# Minibinder variants against a kinase from Araneoidea

The target is a kinase from Araneoidea, or possibly one domain of it.

Target sequence: MFLVKSSIMEINFQGPNKQQNFPDDIEIFPNQVAGHRHGQGRLGLGILKNKSGHVLKPLFEDAGRGVKEISFYENVFHHNHSDPIIEELRSFLPVYHGIQDIYIRSKNIKYLCLEDVSETFQNPSILDVKIGPITYEKEASASKIKEQKSKYLYGEVCGFRILGMKVYDEEKQLHVSQEKPFFRQLSPDTMASALDLFLTKDKFINSLILCGFIHKLLKLDNWFSRQRKFIFVGSSLLFIYEGTSSFWKTWIYDKGLHCSNSIKNSVVEHNIPDIHRNLVNTDMCVFCGLDKNICTEVLNCNLFRVNMIDFAHSSPSEEKDMNYIIGLNKLIDYLKGLLKVHLQNS

Starting binder sequence: GEVNREFRRLAKEFIPKLKRFIRRLQNGEPIALEEFRRMGKQIAFFIDDGDKLEIDWAIFFFKQGDPEGWQTAIEVLEEILDLVKQYRRRR

Predicted structure:
């Protein structure tokens, strides 16, 4: 069980953003899960949301990170629309809506406009994971390398790191988070328990969530095995699922899926006898071990999302991104392990 | 552990350096942009990657070159100082 409850803190979202330094129709973005939570009514210098519902990320073109991220989104959404590899990449990304200028403290500031991938959720639980054992660019200075290696001791071994999570506590009807030292202390031996903190529904619903995440990541892994367009150093995967259990229960009912172990209580198991036909292993998904009917329905489920984000250090390349592939496969292995636990205990 | 003790030691040594840098800005001392950026790189060791946006804000407002921009950069650096102190305590 989780010995880390004492490190959980409740997240209280500020109410509607009072206009201090903002133009009309601009507010603080409420679903930020990583970084300092600036913009919560103090200096107004954080991630924002516009009237169209877009997420606004500040851009600093002079720092180079803004240039790379703009260039990445422009390449993917505007310059390479006919490339099948790029077309497939778009399915893993927030939709790009261009640049918006906003005046804050009498200065014009450029913001990257992106889809709010959490918008369609009632009470999203959100996890941000930085992918790759190496988090610095090939041309990074010795100073940058030293700085990045100091951030997380086990990064090269784990192959990924949790940047933050925000989990809906349905009983308290509020979101909770872990403090930064908790994630920084994680070792390969404690990582699974930390990832399990993200999964707060009943065991069957958790298994559906994990199934969805795993299949999305396997699709991404396949894409990475085929692409030689970009290197994605320092980028993250954002995992979202609906934290309101009734949405899951309604979905399960509508799809006719079993969500209980009532078969264990039956004297006769009528649903199993035909597994020995020439269809051996065709009824079970080879990737996650769930019933293929369940996996098929989950692939079309809108109660979870997985998106790539944060391309400040992403750049064109003609080489495979082996650093990303290594980290991605480590994360998949952890999630598969969690799925087995949730299936056995359901 | 020993990693946490080293971080706390380095942060304890760094905090006075950051305070002095802030005082120089408050006093209107000329500071080159490259010197400001070097301070930003030093700050980066003591805060999380997600907080690095604050360094970018401080540099952005400093670069504006007017008194309002300088004052805002000072305010951002004061928040960064508080972050460094928090991360030292939390380790």

All structures and binding effects described here are computed, and none has been measured.

## Helix 2 and the start of helix 3

The first design makes the mutation R37K in binder helix 2, where Arg37 forms a salt bridge with target Asp62. The mutation is expected to make little difference, and the starting binder remains the parent sequence. Lys37 keeps the charge but only grazes Asp62, which suggests that this salt bridge contributes little.

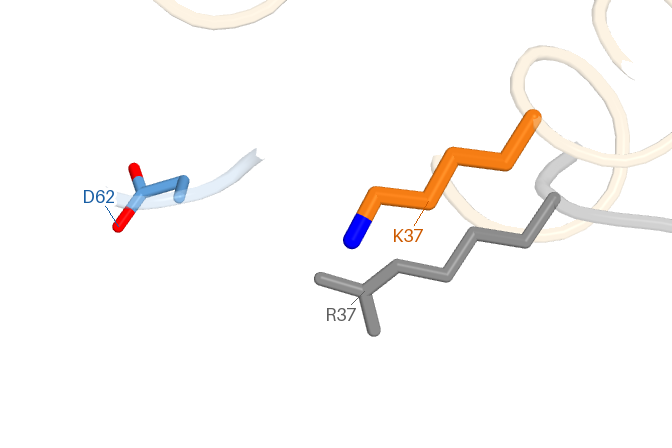
R37K beside target Asp62, with the old side chain in gray, the new one in orange and the target in blue. Here and below, any dashes link polar atoms that lie close in one sampled model; only those that persist from model to model count as bonds in the text.

F45L replaces binder Phe45, a helix 2 residue that rests against target Glu147. It is expected to hurt binding and is not kept. Leu45 contacts target Ser143 and Glu147, and the binder shifts position. The flat aromatic ring may seat the helix in a way that the smaller, branched leucine cannot.

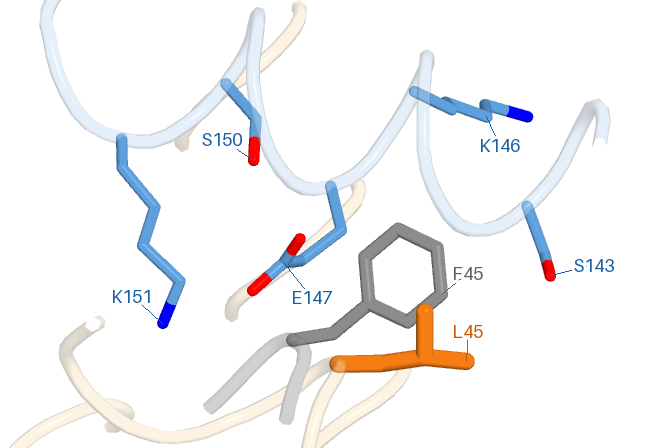
F45L with target Ser143, Lys146, Glu147, Ser150 and Lys151.

Early in helix 3, D51A changes binder Asp51, which lies against target Gly35 and hydrogen bonds to the backbone of target His36. This mutation is expected to hurt greatly, so Asp51 stays. Ala51 has no lasting contact, and the binder moves. Binder Ala44 and Ile47 lose their backbone hydrogen bonds to target Lys151, and binder Asp48 loses its salt bridge to target Arg184. New contacts with target Arg184 and Gln185 do not compensate. The carboxylate probably anchors the orientation of the whole binder.

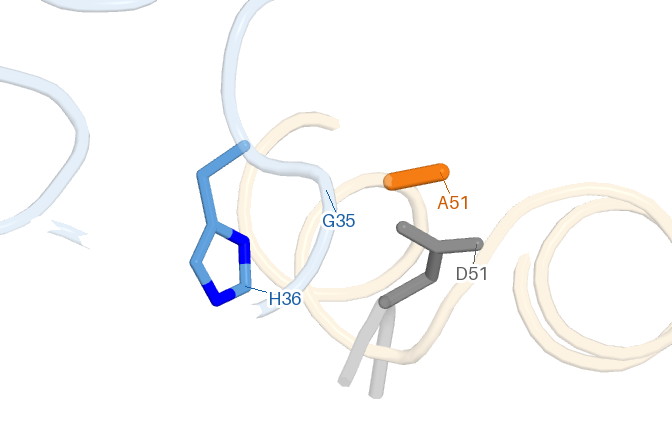
D51A with target Gly35 and His36.

K52R alters the adjacent binder residue, Lys52, which pairs with target Glu147 while sitting near the like charge of target Lys144. No appreciable effect is expected, and the parent sequence stands. Arg52 preserves the salt bridge and lies near target Arg65, Lys144 and Lys151, while binder Thr72 loses a hydrogen bond to target Arg105. Either basic side chain seems adequate as a partner for Glu147.

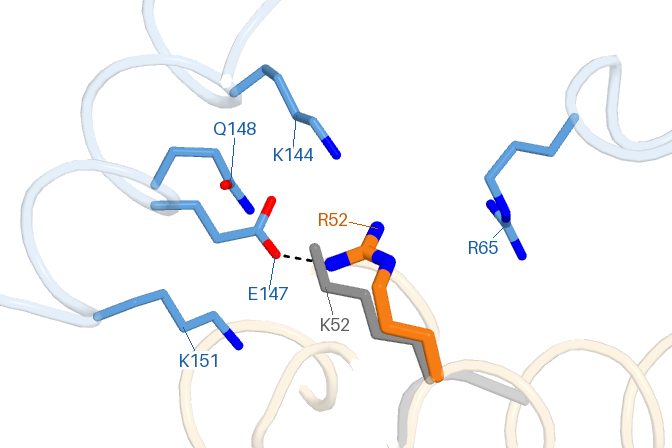
K52R among target Arg65, Lys144, Glu147, Gln148 and Lys151.

The next design combines R37D, K41E and A44K in helix 2. In the parent sequence, Arg37 pairs with target Asp62, Lys41 has no consistent partner, and Ala44 touches target Glu147 and hydrogen bonds through its backbone to target Lys151. Together the mutations are expected to hurt, and they are dropped. Asp37 leaves the interface, Glu41 only brushes target Ser143 and Lys144, and Lys44 keeps the alanine's contacts but brings positive charge near target Arg65. The binder shifts, and its Lys63 also loses a salt bridge to Asp62. A poorer charge match is a plausible cause, though no single mutation can be blamed.

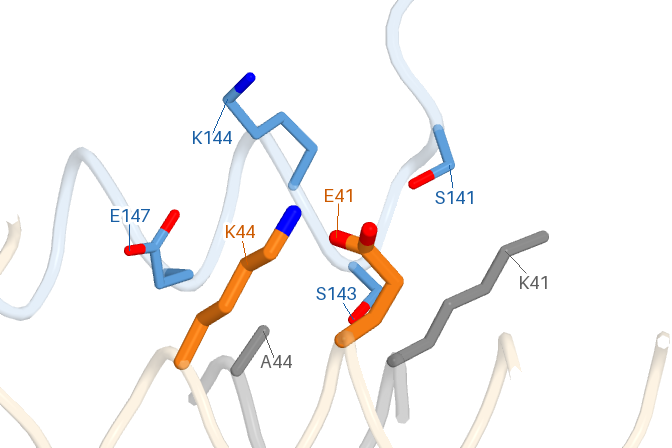
A44K and K41E with target Ser141, Ser143, Lys144 and Glu147.

## Helix 4 and the aromatic face of helix 3

Y87E changes binder Tyr87, which leans against target Lys180 from helix 4. The mutation is expected to help, and this design becomes the parent sequence. Glu87 forms a salt bridge with target Arg184, taking over from binder Asp48, and binder Asp49 gains packing against target Lys151. An acid likely suits this basic patch better than a neutral ring does.

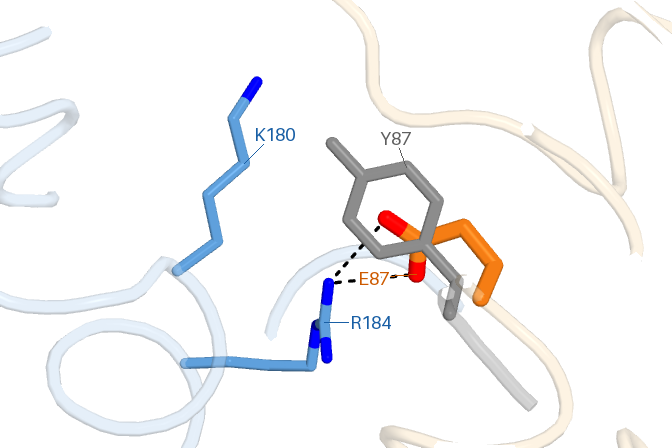
Y87E with target Lys180 and Arg184.

F61A, L83F and R90K are then made together. Binder Phe61 contacts target Leu45, Arg105 and Lys107, while binder Leu83 and Arg90 touch target His36 and Pro181, respectively. The combination is expected to hurt and is set aside. Ala61 no longer reaches the target, Phe83 still meets His36, and Lys90 makes only faint contact with target Glu179. Binder Leu53 also separates from target Phe60. Losing the nonpolar surface of Phe61 may explain the result, but its effect is not isolated.

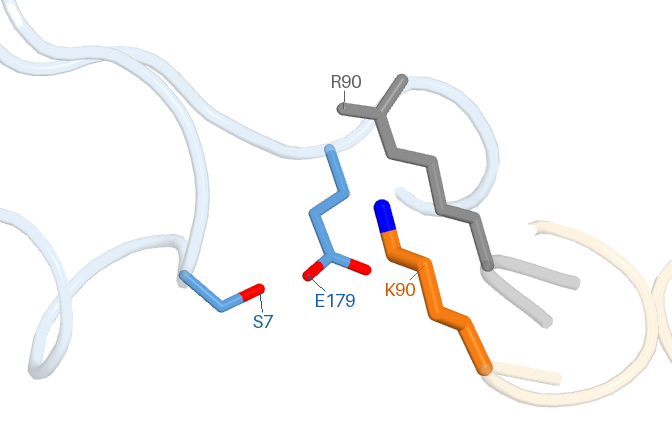
R90K with target Ser7 and Glu179, the old binder superimposed on the new pose.

D82K reverses the charge of binder Asp82, a helix 4 residue in marginal contact with target Arg42. Predicted binding stays about the same, so Asp82 is retained. Lys82 finds no stable partner, and a backbone hydrogen bond appears between binder Gly50 and target His36. In this setting, the position seems too peripheral for its charge to matter much.

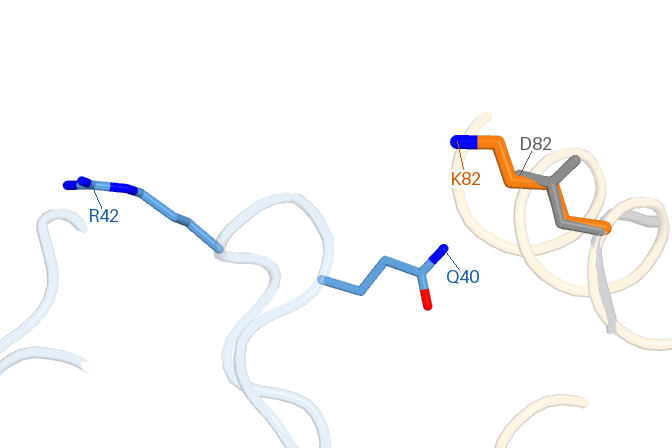
D82K with target Gln40 and Arg42.

Another design carries F60N, E79N and Q86T. Binder Phe60 nestles against the target's own Phe60, Lys107 and Ile109; binder Glu79 forms a salt bridge with target Arg42; and binder Gln86 has no regular contact. These mutations are expected to hurt, leaving the parent sequence as it is. Asn60 retains only the contact with target Phe60, Asn79 skims target Gly41 and Arg42 without a salt bridge, and Thr86 stays clear of the target. The cost could come from reduced hydrophobic packing, the missing charge pair or both.

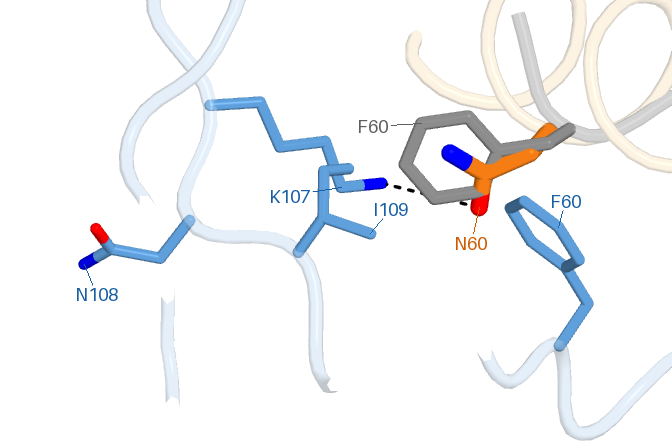
Binder mutation F60N with target Phe60, Lys107, Asn108 and Ile109.

A44K, W57F and V76I span helices 2, 3 and 4. Beforehand, the backbone of binder Ala44 bonds to target Lys151, binder Trp57 covers target Leu45, Pro58, Phe60 and Ile109, and binder Val76 touches target Leu43. The net effect is expected to be neutral, and the set is not adopted. Lys44 keeps the backbone bond but approaches the positive target Arg65, Phe57 holds the tryptophan's partners, and Ile76 adds target Leu45. Binder Asp48 regains its salt bridge to target Arg184, and binder Phe61 reaches target Ile109. The mutations may each matter little, or their effects may cancel.

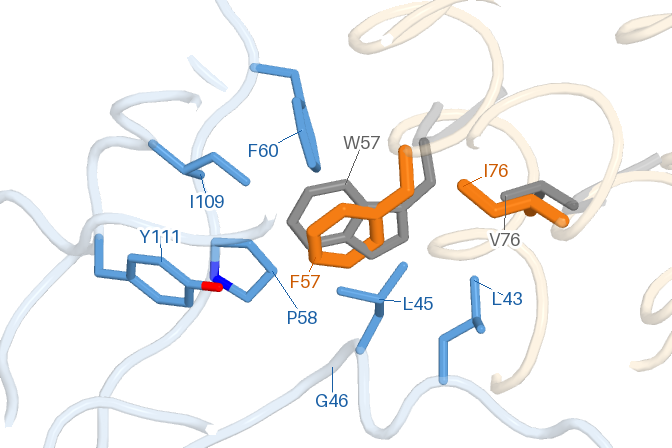
W57F and V76I with target Leu43, Leu45, Pro58, Phe60 and Ile109.

The following design makes W57F alone, again replacing the tryptophan that covers target Leu45, Pro58, Phe60 and Ile109. It is expected to help, and it joins Y87E in the parent sequence. Phe57 keeps those partners and adds target Gly46, while binder Phe61 again reaches target Ile109. The smaller ring probably fits this hydrophobic patch more closely. The comparison also implies that A44K, V76I or both offset the benefit in the preceding design.

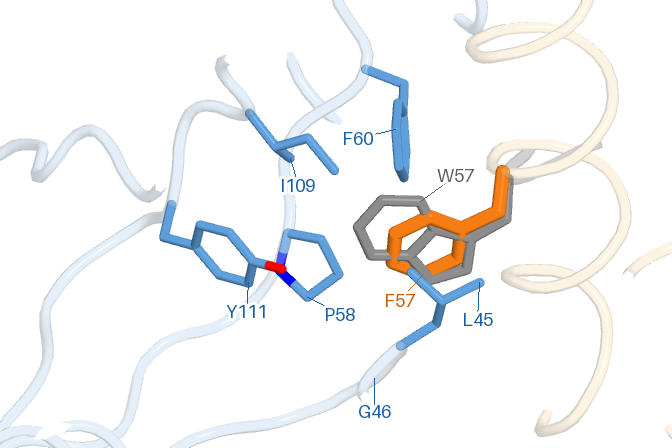
W57F with target Leu45, Gly46, Pro58, Phe60, Ile109 and Tyr111.

## Loop positions and the ends of helices 3 and 4

At the binder's C terminus, R91E replaces Arg91, which lies against target Arg184 despite their shared positive charge. Binding is expected to be essentially unchanged, and Arg91 stays. Glu91 has only a glancing contact with target Pro181. Binder Gly1 and Asn4 gain hydrogen bonds to the target, while binder Asp51 loses a salt bridge with target Lys180. Any relief of repulsion may be small at a chain end, or balanced by the lost contacts.

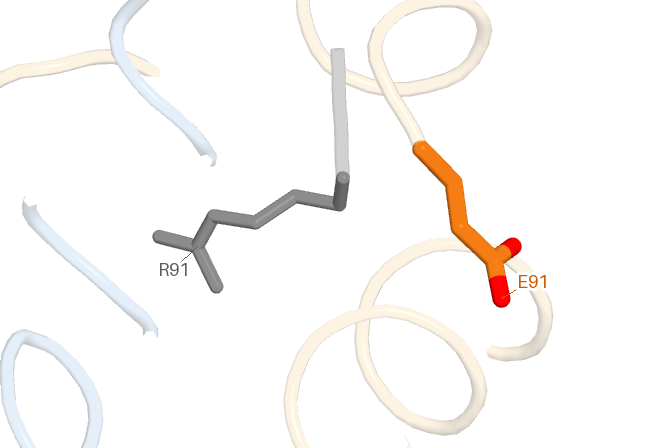
R91E with the old binder superimposed on the new pose and no target residue near enough to show.

D66Y falls in the loop between helices 3 and 4, where binder Asp66 forms a salt bridge with target Lys107. The mutation is expected to hurt severely and is discarded. The variant cannot be placed reliably on the target, so its contacts offer no explanation. The salt bridge may be important, or the loop may not accommodate a bulky ring.

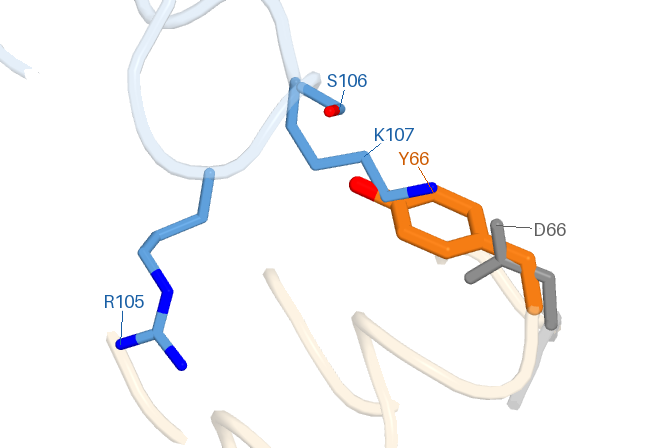
D66Y superimposed on the earlier design's pose, with target Arg105, Ser106 and Lys107.

L53M, E54Q and R90M are introduced as a group. Binder Leu53 contacts target Pro58 and Phe60, binder Glu54 just reaches target His36, and binder Arg90 rests on target Pro181. The group is expected to help and is carried forward. Met53 lies against target Gly46, Ile47 and Pro58, Gln54 hydrogen bonds to the backbone of target Leu45, and Met90 contacts target Lys180 and Pro181. Binder Phe45 and Gln86 gain packing against target Lys146 and His36, respectively, although binder Asp49 loses its packing against target Lys151. A flexible side chain at 53, a hydrogen bond donor at 54 and less positive charge at 90 could each contribute, but their effects are not separated.

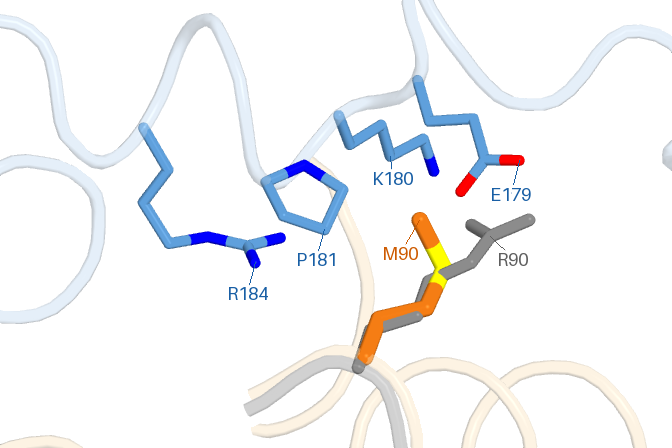
R90M with target Glu179, Lys180, Pro181 and Arg184.

## The whole interface

The best design carries L53M, E54Q, W57F, Y87E and R90M, which together are expected to help greatly relative to the starting binder.

Final binder sequence: GEVNREFRRLAKEFIPKLKRFIRRLQNGEPIALEEFRRMGKQIAFFIDDGDKMQIDFAIFFFKQGDPEGWQTAIEVLEEILDLVKQERRMR

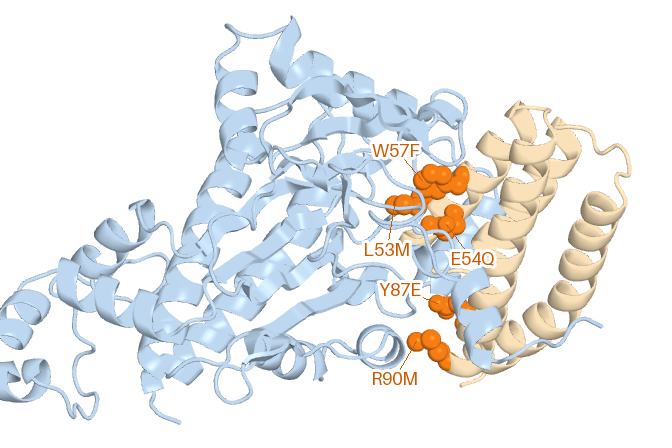
The final complex, with the target in pale blue, the binder in pale orange and side chains that differ from the start as orange spheres.

The predictions favor a hydrophobic face on binder helix 3, with phenylalanines at 57, 60 and 61 covering the patch around target Leu45, Pro58, Phe60 and Ile109. Phenylalanine is preferred to tryptophan at 57 and, in helix 2, to leucine at 45. Support for binder Phe60 and Phe61, as for Met53, Gln54 and Met90, comes only from grouped mutations.

Around that face, the predictions favor acidic binder residues: Asp51 at the backbone of target His36, Asp66 opposite target Lys107, and Glu87 beside target Lys180 and Arg184. Binder Asp49, Asp56 and Glu75 also form salt bridges, though they are untested. Binder positions 37 and 52 tolerate an exchange of basic residues, and 82 and 91 tolerate charge reversal. The changes most clearly to avoid are alanine at 51 and tyrosine at 66, with less direct evidence against small side chains at 60 or 61 and against lysine at 44, near target Arg65.